The starting design was an 88-residue helical minibinder modelled against a PBP-family phospholipid-binding protein from Pseudomonadota. Its third helix lay across the target's strands and neighbouring loops, flanked by the second and fourth helices. All structures and effects described here came from computation, not from experiment.

Target sequence: MLILTSPDFNPGETIPVRFTCDGDNVSPAFRWTGLPEGTKELLLVCDDPDAPSGIFRHWAAWGISPESGFLRSGFGPETLEPGFHQAINDFGKPGYGGPCPPEGVTPHAYHFRLSALREPITTAASGASCEEIITLAQPKVIEFTELVGFYGR

Starting design: GEVRRLYRRFLRFMERYIEKYGELDEDDPIYRQIKRSRKNPESELARKAFFIRARHVLKVAYEEVKDKDPELAREVEELLREVEEVLG

In silico complex, binder last:
Amino acid sequence: MLILTSPDFNPGETIPVRFTCDGDNVSPAFRWTGLPEGTKELLLVCDDPDAPSGIFRHWAAWGISPESGFLRSGFGPETLEPGFHQAINDFGKPGYGGPCPPEGVTPHAYHFRLSALREPITTAASGASCEEIITLAQPKVIEFTELVGFYGR
Amino acid sequence: GEVRRLYRRFLRFMERYIEKYGELDEDDPIYRQIKRSRKNPESELARKAFFIRARHVLKVAYEEVKDKDPELAREVEELLREVEEVLG
């Protein structure tokens, strides 16, 4: 059974400010176990399904190798690593855009979804949106799981 | 309601699990948080956080017993399904 955790926050905890629009605005680190047989690539998506405008997608990162069991923290809009790809997020910028809910409202839940893919995503257009990547990935998903944290301003 | 009943079923499952197999990983901070959460959560945020953590604990329990206790593994899967429904 696929399990996703982070050394930076526990499930149901407040996401540290470093990983939000109020801090360094970079991605958290992640660890995973229990990958299904046949996994060739991983896709990691961050979204806020409770946003007023509908599901707001903060990040989609793919090309993640299943072998390490770990993805480091510190990805920002312009961070590039070989084999690692990031979509244009719903802020209209490449890469990770952290939690940034309206001030003075109940904290929002931010879902980090890890999908184990039976085939790599190789057909993404340059400048693909998170939604486009999720659509390309959908028929390849063997199993998915999520890590959920909260953030409020 | 149905959320309070699920909360009680989870706690009873944890008690039965510990009696039969002992503690899960006591160094797991998520497991420790669940053990300390003996009081019914009062806010929607606290309730959501509780079931997010319960989901993690149930997945860990499943991996521990899936090959050695198929009946308990099936109970864990039923609880996971219900927790997922509460979380939406």
């Amino acid at each position: 059974m696929l399990i996703l955790t982070s050394p930076d926050f526990n499930p149901g905890e407040t996401i540290p400010v470093r990983f939000t629009c109020d801090g360094d605005n970079v991605s958290p680190a992640f660890r995973w176990t229990g990958l299904p047989e046949g996994t060739k690539e991983l896709l990691l998506v961050c979204d806020d399904p409770d946003a007023p405008s509908g599901i707001f997608r903060h990040w989609a990162a793919w090309g993640i190798s299943p072998e390490s069991g770990f993805l480091r923290s510190g990805f920002g809009p312009e961070t590039l690593e070989p084999g690692f790809h990031q979509a244009i997020n719903d802020f209209g910028k490449p890469g990770y855009g952290g939690p940034c809910p309206p001030e003075g409202v109940t904290p929002h839940a931010y879902h980090f979804r890890l999908s184990a893919l039976r085939e790599p995503i190789t057909t993404a257009a340059s400048g693909a949106s998170c939604e486009e990547i999720i659509t390309l990935a959908q028929p390849k998903v063997i199993e998915f799981t999520e890590l959920v944290g909260f953030y409020g301003r | 309601g149905e959320v309070r009943r699920l909360y009680r079923r989870f706690l009873r499952f944890m008690e039965r699990y510990i009696e039969k197999y002992g503690e899960l990983d006591e160094d797991d901070p998520i497991y420790r948080q669940i053990k300390r959460s003996r009081k019914n959560p009062e806010s929607e945020l606290a309730r959501k956080a509780f079931f997010i953590r319960a989901r993690h604990v149930l997945k860990v329990a499943y991996e521990e017993v899936k090959d050695k206790d198929p009946e308990l593994a099936r109970e864990v899967e039923e609880l996971l399904r219900e927790v997922e429904e509460v979380l939406g």

On the binder's second helix, Pro29 and Ile30 rested on the target's Asn10–Pro11 loop, and Gln33 hydrogen-bonded to target Glu13. Along the third helix, Leu45, Lys48 and Ile52 gathered around target Phe150, Ala49 and Arg53 met the Pro11–Gly12 backbone, and Arg55 formed a salt bridge with target Glu146. Binder Lys59, Tyr62, Glu63 and Leu80 surrounded the target's N-terminal Met1. Each variant was made from the incumbent, the best design at that point, and compared with it.

After Tyr62→Phe, predicted affinity stood about level with that of the incumbent. Both rings packed against target Met1 from the third helix, which suggested that the hydroxyl added little. The substitution was not kept.

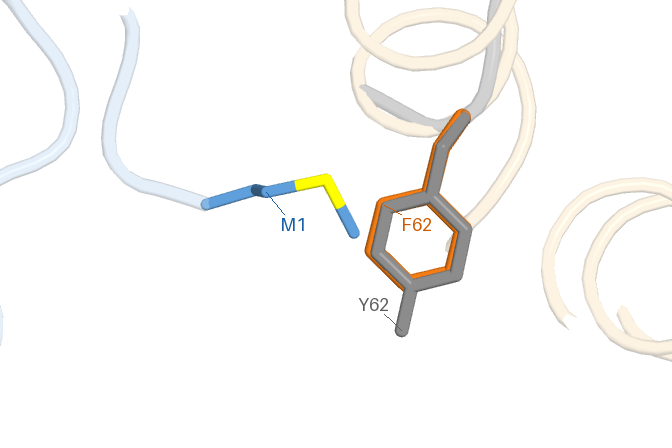
Tyr62→Phe beside target Met1, with the old side chain in gray, the new one in orange and target residues in blue. The close-ups each come from a single predicted structure, whose polar contacts are dashed; only those that persist from model to model count as bonds in the text.

With Leu80→Val, the binder was expected to bind less tightly. Valine still reached target Met1 from the fourth helix, and binder Glu77 now touched it too. The shorter, branched side chain may have covered the methionine less well, although no contact was lost outright. Leu80 stayed.

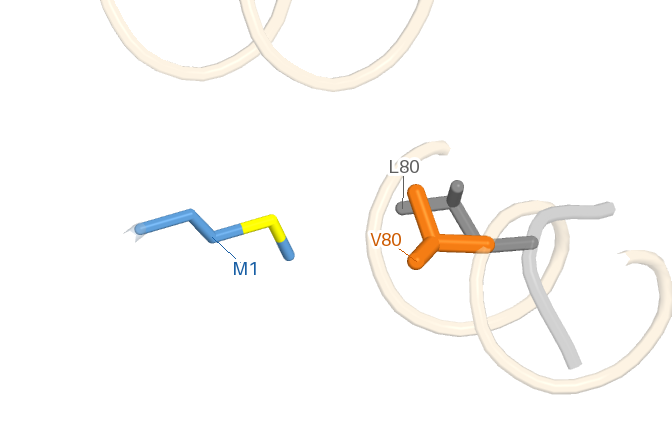
Leu80→Val next to target Met1.

The bottom line on Ile30→Gln + Glu63→Gln was poorer predicted binding. Gln30 still lay on target Asn10 and Pro11, and Gln63 kept both the packing and the backbone hydrogen bond at Met1. The losses came elsewhere, in the hydrogen bonds from binder Gln33 to target Glu13 and from binder Lys59 to the Leu2 backbone. Neither substitution could be blamed individually, and both were dropped.

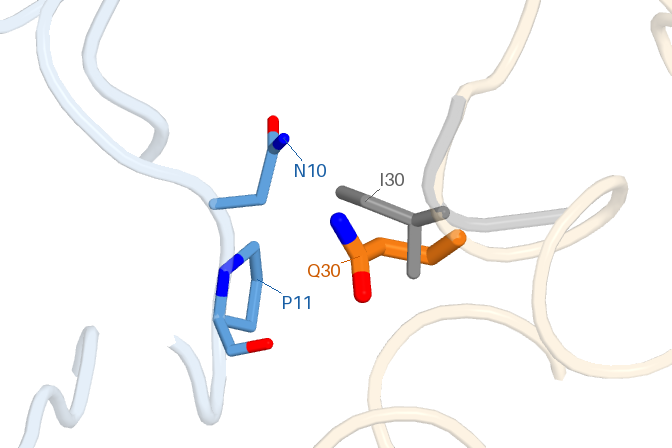
Ile30→Gln with target Asn10 and Pro11.

Modelled affinity after Lys39→Arg + Glu44→Pro was roughly that of the incumbent. Position 39 sat in a binder loop and position 44 early in the third helix, where proline is often tolerated. Neither made steady contact with the target before or after, and the incumbent was retained.

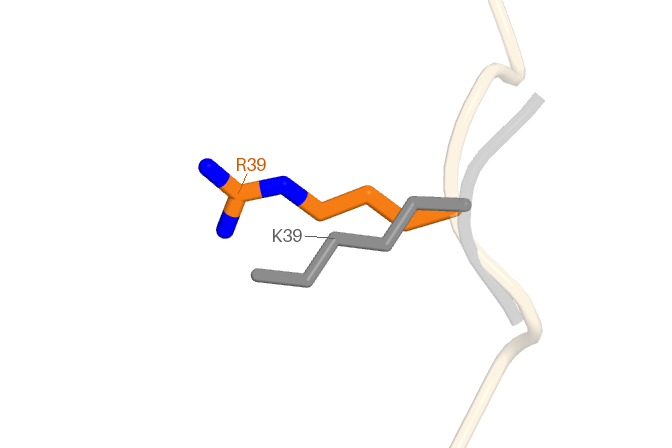
Lys39→Arg, with no target residue near enough to be drawn.

With Ile30→Ala + Arg55→Tyr, the binder was predicted to hold less tightly. Alanine only grazed target Pro11, where isoleucine had covered both it and Asn10. Tyrosine, lacking a positive charge, gave up the salt bridge to target Glu146 and found no other partner. Binder His56 gained contact with Pro11, but Gln33 lost its bond to Glu13. Either substitution could have contributed, and the pair was set aside.

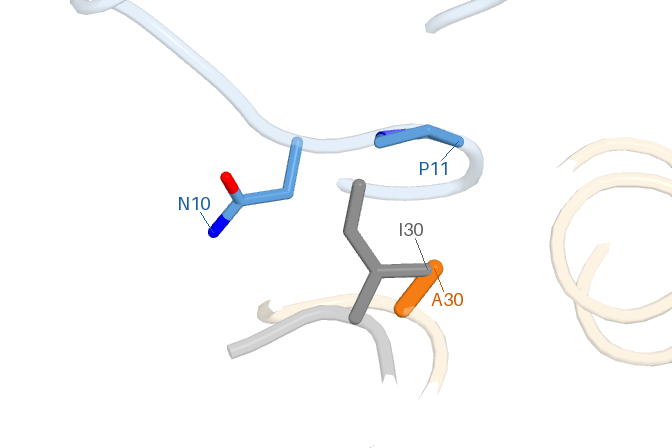
Ile30→Ala with target Asn10 and Pro11.

For Lys59→Val, the computed verdict was much poorer binding. The complex could no longer be placed reliably. Lysine had laid its long aliphatic stem on target Met1 and Ile3 while hydrogen-bonding to the Leu2 backbone and Thr145. Valine has neither that reach nor a side-chain donor, which probably explained why this one change cost so much. Lys59 remained.

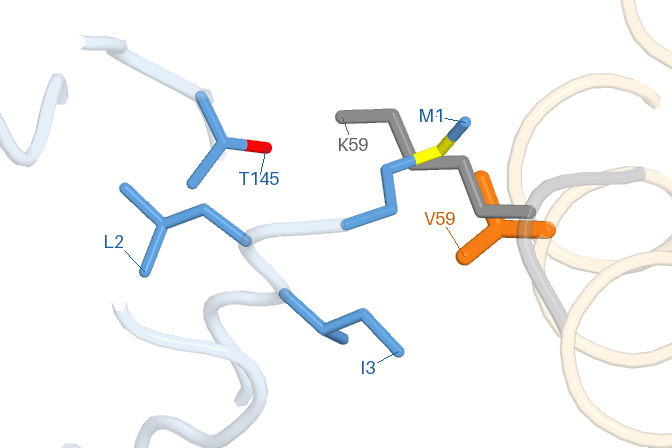
Lys59→Val among target Met1, Leu2, Ile3 and Thr145.

Predicted affinity after Arg53→Asn + Leu80→Lys fell far below the incumbent's, and no trustworthy binding arrangement emerged. Arg53 had hydrogen-bonded to the backbone of target Pro11 and Gly12, perhaps too far away for asparagine. Lysine brought a charge to where leucine had packed on Met1. Both were plausible causes, and neither substitution was kept.

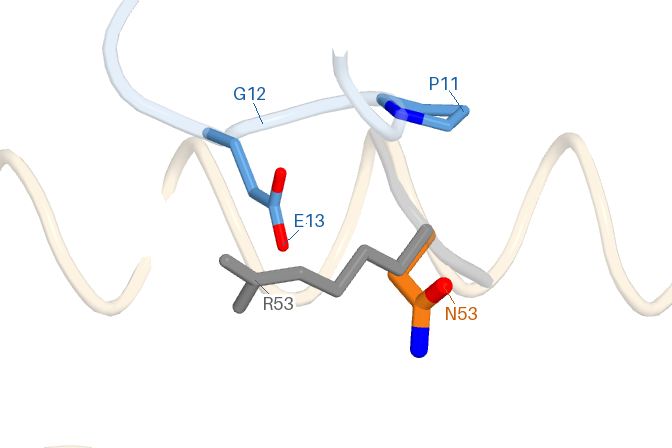
Arg53→Asn laid onto the earlier design's pose, near target Pro11, Gly12 and Glu13.

With Pro29→His + Val60→Lys, the binder was expected to bind far less tightly. Pro29 had rested on target Asn10, and Val60 had just brushed the nonpolar Ile3. Larger, more polar side chains may have crowded these sites or disturbed the binder's fold, but the docking was too uncertain to tell. The incumbent stood.

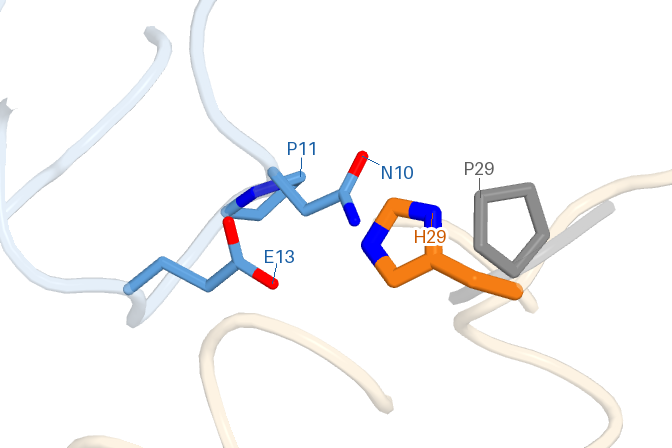
Pro29→His superimposed on the earlier design's pose, with target Asn10, Pro11 and Glu13.

The bottom line on Ile30→Ala + Lys48→Arg + Ala49→Gly + Lys59→Val was a large predicted loss, with no dependable model of the complex. The original residues had touched the target's Asn10–Gly12 loop, Phe150 and N-terminus. Since Val59 alone had done similar damage, this discarded variant said little about the other substitutions.

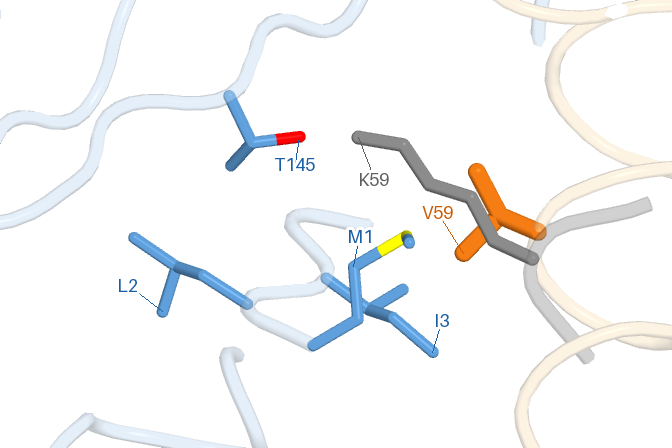
Lys59→Val with target Met1, Leu2, Ile3 and Thr145.

After Arg55→Glu, computed affinity stood below that of the incumbent. The packing and salt bridge with target Glu146 disappeared, as did the bond from binder Lys59 to the Leu2 backbone. A carboxylate facing another carboxylate would be expected to turn away, consistent with Glu55 making no steady contact. Arginine was retained.

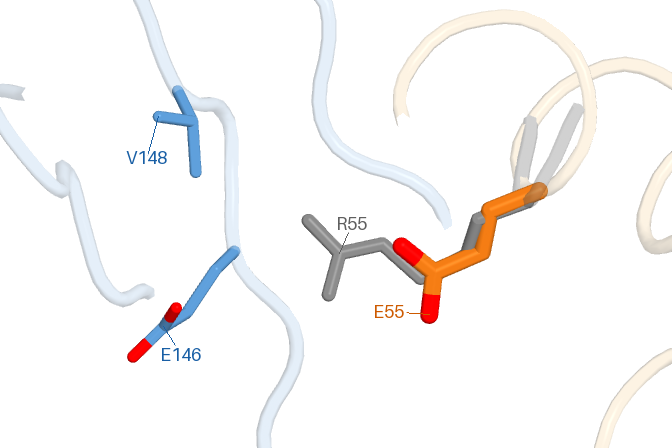
Arg55→Glu near target Glu146 and Val148.

With Ala49→Ile, the binder was expected to bind about as tightly as before. Isoleucine kept the contact with target Gly12 and extended to Phe150. Meanwhile binder Pro29 left Asn10, Leu45 left Pro107 and Ile52 left Gly12. The site apparently accepted extra bulk, with gains and losses cancelling, and the substitution was not adopted.

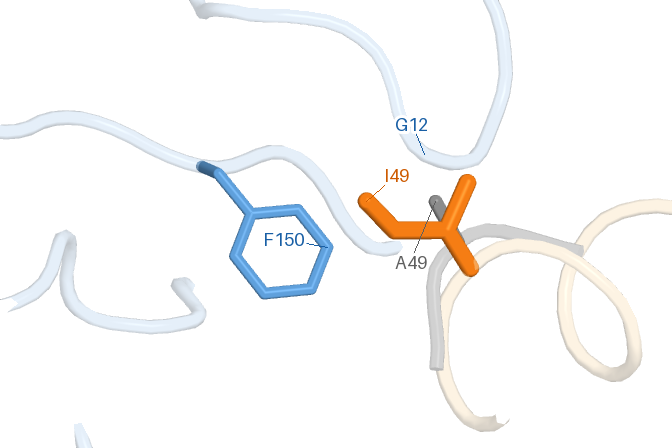
Ala49→Ile with target Gly12 and Phe150.

For Ile30→Leu + Leu45→Met + Arg53→Asp + Arg55→Lys, the prediction was much weaker binding, without a credible bound position. Three substitutions were conservative, at positions facing the target's Asn10–Pro11 loop, Pro107 and Phe150, and Glu146. Asp53 was the natural suspect, since it could not donate arginine's hydrogen bonds to the target backbone, but it was not isolated. None was carried forward.

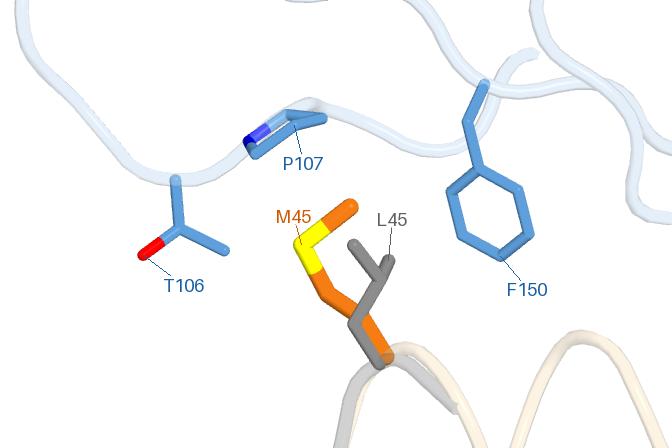
Leu45→Met laid onto the earlier design's pose, near target Thr106, Pro107 and Phe150.

Predicted affinity after Ile52→Val rose above that of the incumbent. Valine kept target Pro11 and Val148 but released Gly12 and Phe150. Around it, binder Lys48 gained packing on Ala109 and a hydrogen bond to His111, and Ala49 reached Phe150. Arg55 stopped packing on Glu146, though it hydrogen-bonded to that residue's backbone. The change seemed to let the helix settle differently, which need not have meant that smaller was better. This variant became the incumbent.

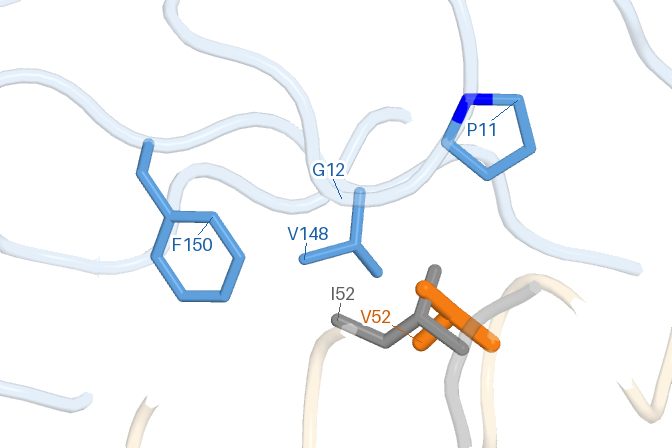
Ile52→Val among target Pro11, Gly12, Val148 and Phe150.

With Arg55→Asn, the binder was expected to bind more weakly. The short amide lost arginine's hydrogen bond to the backbone of target Glu146 and made no lasting contact. Like tyrosine and glutamate before it, asparagine lacked the long, positively charged arm that this site appeared to favor. Arg55 stayed.

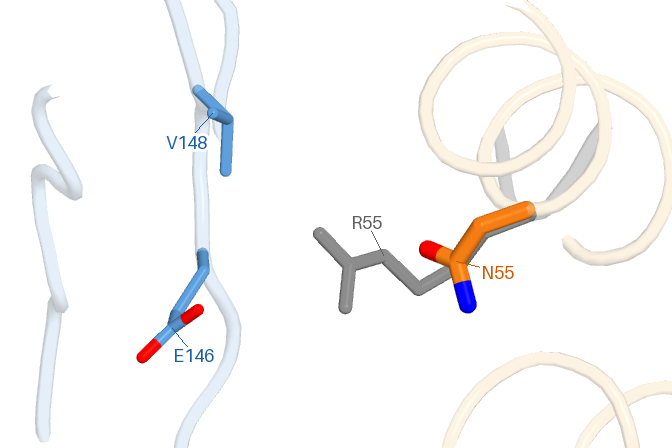
Arg55→Asn near target Glu146 and Val148.

The bottom line on Leu45→Gln + Lys59→Glu was far poorer predicted binding. Gln45 added target Thr106 and Pro107 to its contact with Phe150. Glu59 still packed on Met1 and Ile3 but lost the hydrogen bonds to Leu2 and Thr145. Binder Arg55, His56 and Glu63 gained packing, while Ala49 left Gly12. Together with the Val59 result, this suggested that lysine's donor group mattered, although Gln45 may have shared the blame. Both were dropped.

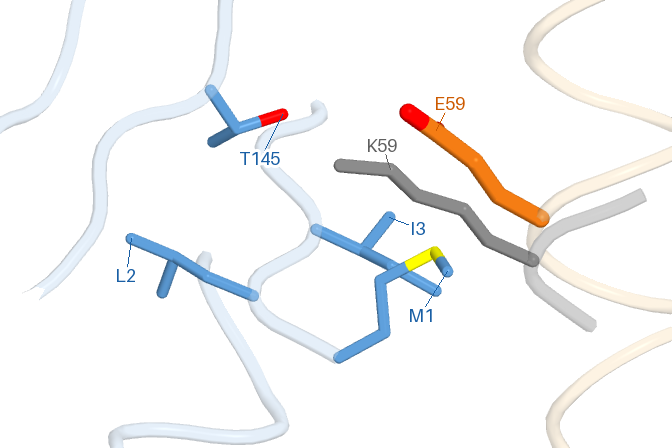
Lys59→Glu among target Met1, Leu2, Ile3 and Thr145.

Modelled affinity after Val52→Tyr + Glu63→Asp stood above the incumbent's. Tyrosine kept target Pro11 and Val148 and recovered Phe150, while aspartate preserved the hydrogen bond to the Met1 backbone. Binder Arg55 packed on Glu146 again, whereas Lys48 and Ala49 gave up the contacts they had gained with Val52. An aromatic ring plausibly suited this nonpolar patch, but the credit could not be divided. Both substitutions entered the incumbent.

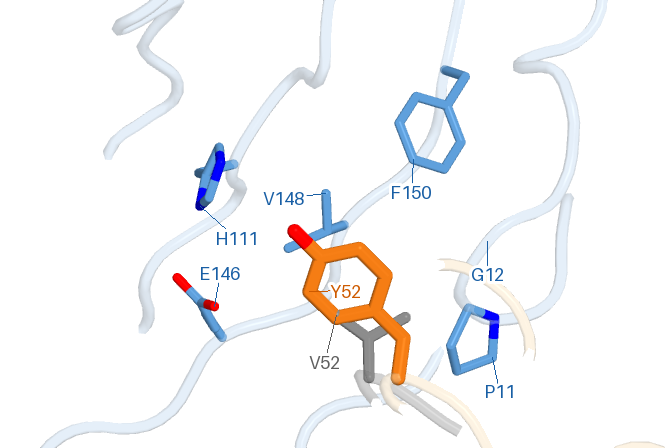
Val52→Tyr with target Pro11, Gly12, His111, Glu146, Val148 and Phe150.

With Arg53→Asp + Tyr62→Thr, the binder was predicted to bind much less tightly, and its placement became unreliable. Arg53 had packed on target Pro11 and bonded to its backbone, and Tyr62 had covered Met1. Aspartate offered no side-chain donor and threonine much less surface, so either could have been responsible. The incumbent was unchanged.

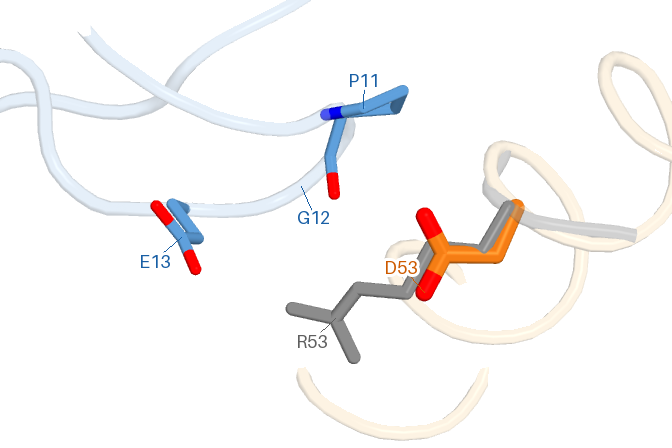
Arg53→Asp superimposed on the earlier design's pose, near target Pro11, Gly12 and Glu13.

For Leu11→Met + Ile30→Thr + Asn40→Pro + Ala49→Arg, the computed verdict was improved binding. Binder positions 11 and 40 stayed off the interface, and Thr30 kept target Pro11 but not Asn10. Arg49 packed on Gly12 and Phe150, as isoleucine had, and added a hydrogen bond to the Gly12 backbone. Binder Pro29 gained contact with Asn10 and Asp63 with Met1, while Tyr52 left Pro11 and the bonds from Gln33 to Glu13 and Arg53 to Pro11 lapsed. Arg49 may have taken over the grip on this loop, though it was not tested alone. All four substitutions were carried forward.

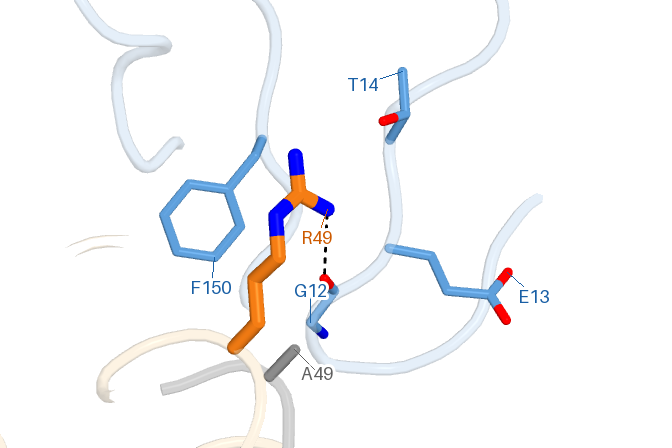
Ala49→Arg with target Gly12, Glu13, Thr14 and Phe150.

That variant was the best overall, with a confidently modelled interface and predicted binding far better than at the start. It differed from the starting design by Leu11→Met + Ile30→Thr + Asn40→Pro + Ala49→Arg + Ile52→Tyr + Glu63→Asp. In its model, Tyr52 also hydrogen-bonded to target His111, and Arg55 held the salt bridge to Glu146.

Final design: GEVRRLYRRFMRFMERYIEKYGELDEDDPTYRQIKRSRKPPESELARKRFFYRARHVLKVAYDEVKDKDPELAREVEELLREVEEVLG

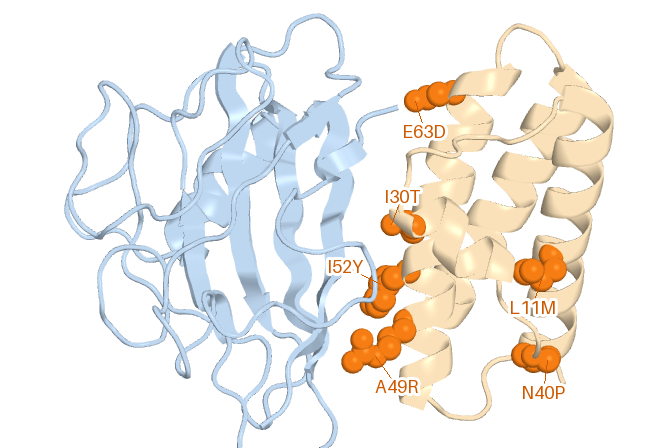
The whole final complex, with the target in pale blue, the binder in pale orange and side chains that differ from the start as orange spheres.

For this target, the predictions favored an interface carried by the third helix. The clearest preferences were lysine at binder position 59, combining a nonpolar stem with a donor for the target's N-terminus and Thr145, and arginine at 55 opposite target Glu146. Target Met1 was best served by an aromatic ring at 62, a backbone hydrogen bond from 63, and leucine rather than valine at 80. Around target Val148 and Phe150, valine at 52 beat isoleucine, and the best design combined Tyr52 with Leu45, Lys48 and an Arg49 that also bonded to the Gly12 backbone. Pro29 and Thr30 covered the neighbouring loop.

The predictions argued against short or acidic residues at 59 and against replacing Arg55 with neutral or acidic ones. Shortening Arg53 also looked risky, since every variant that did so fared far worse, although it was never changed alone and made no steady contact in the final model. Adding contacts was not enough where it came at the expense of the hydrogen bonds from Lys59.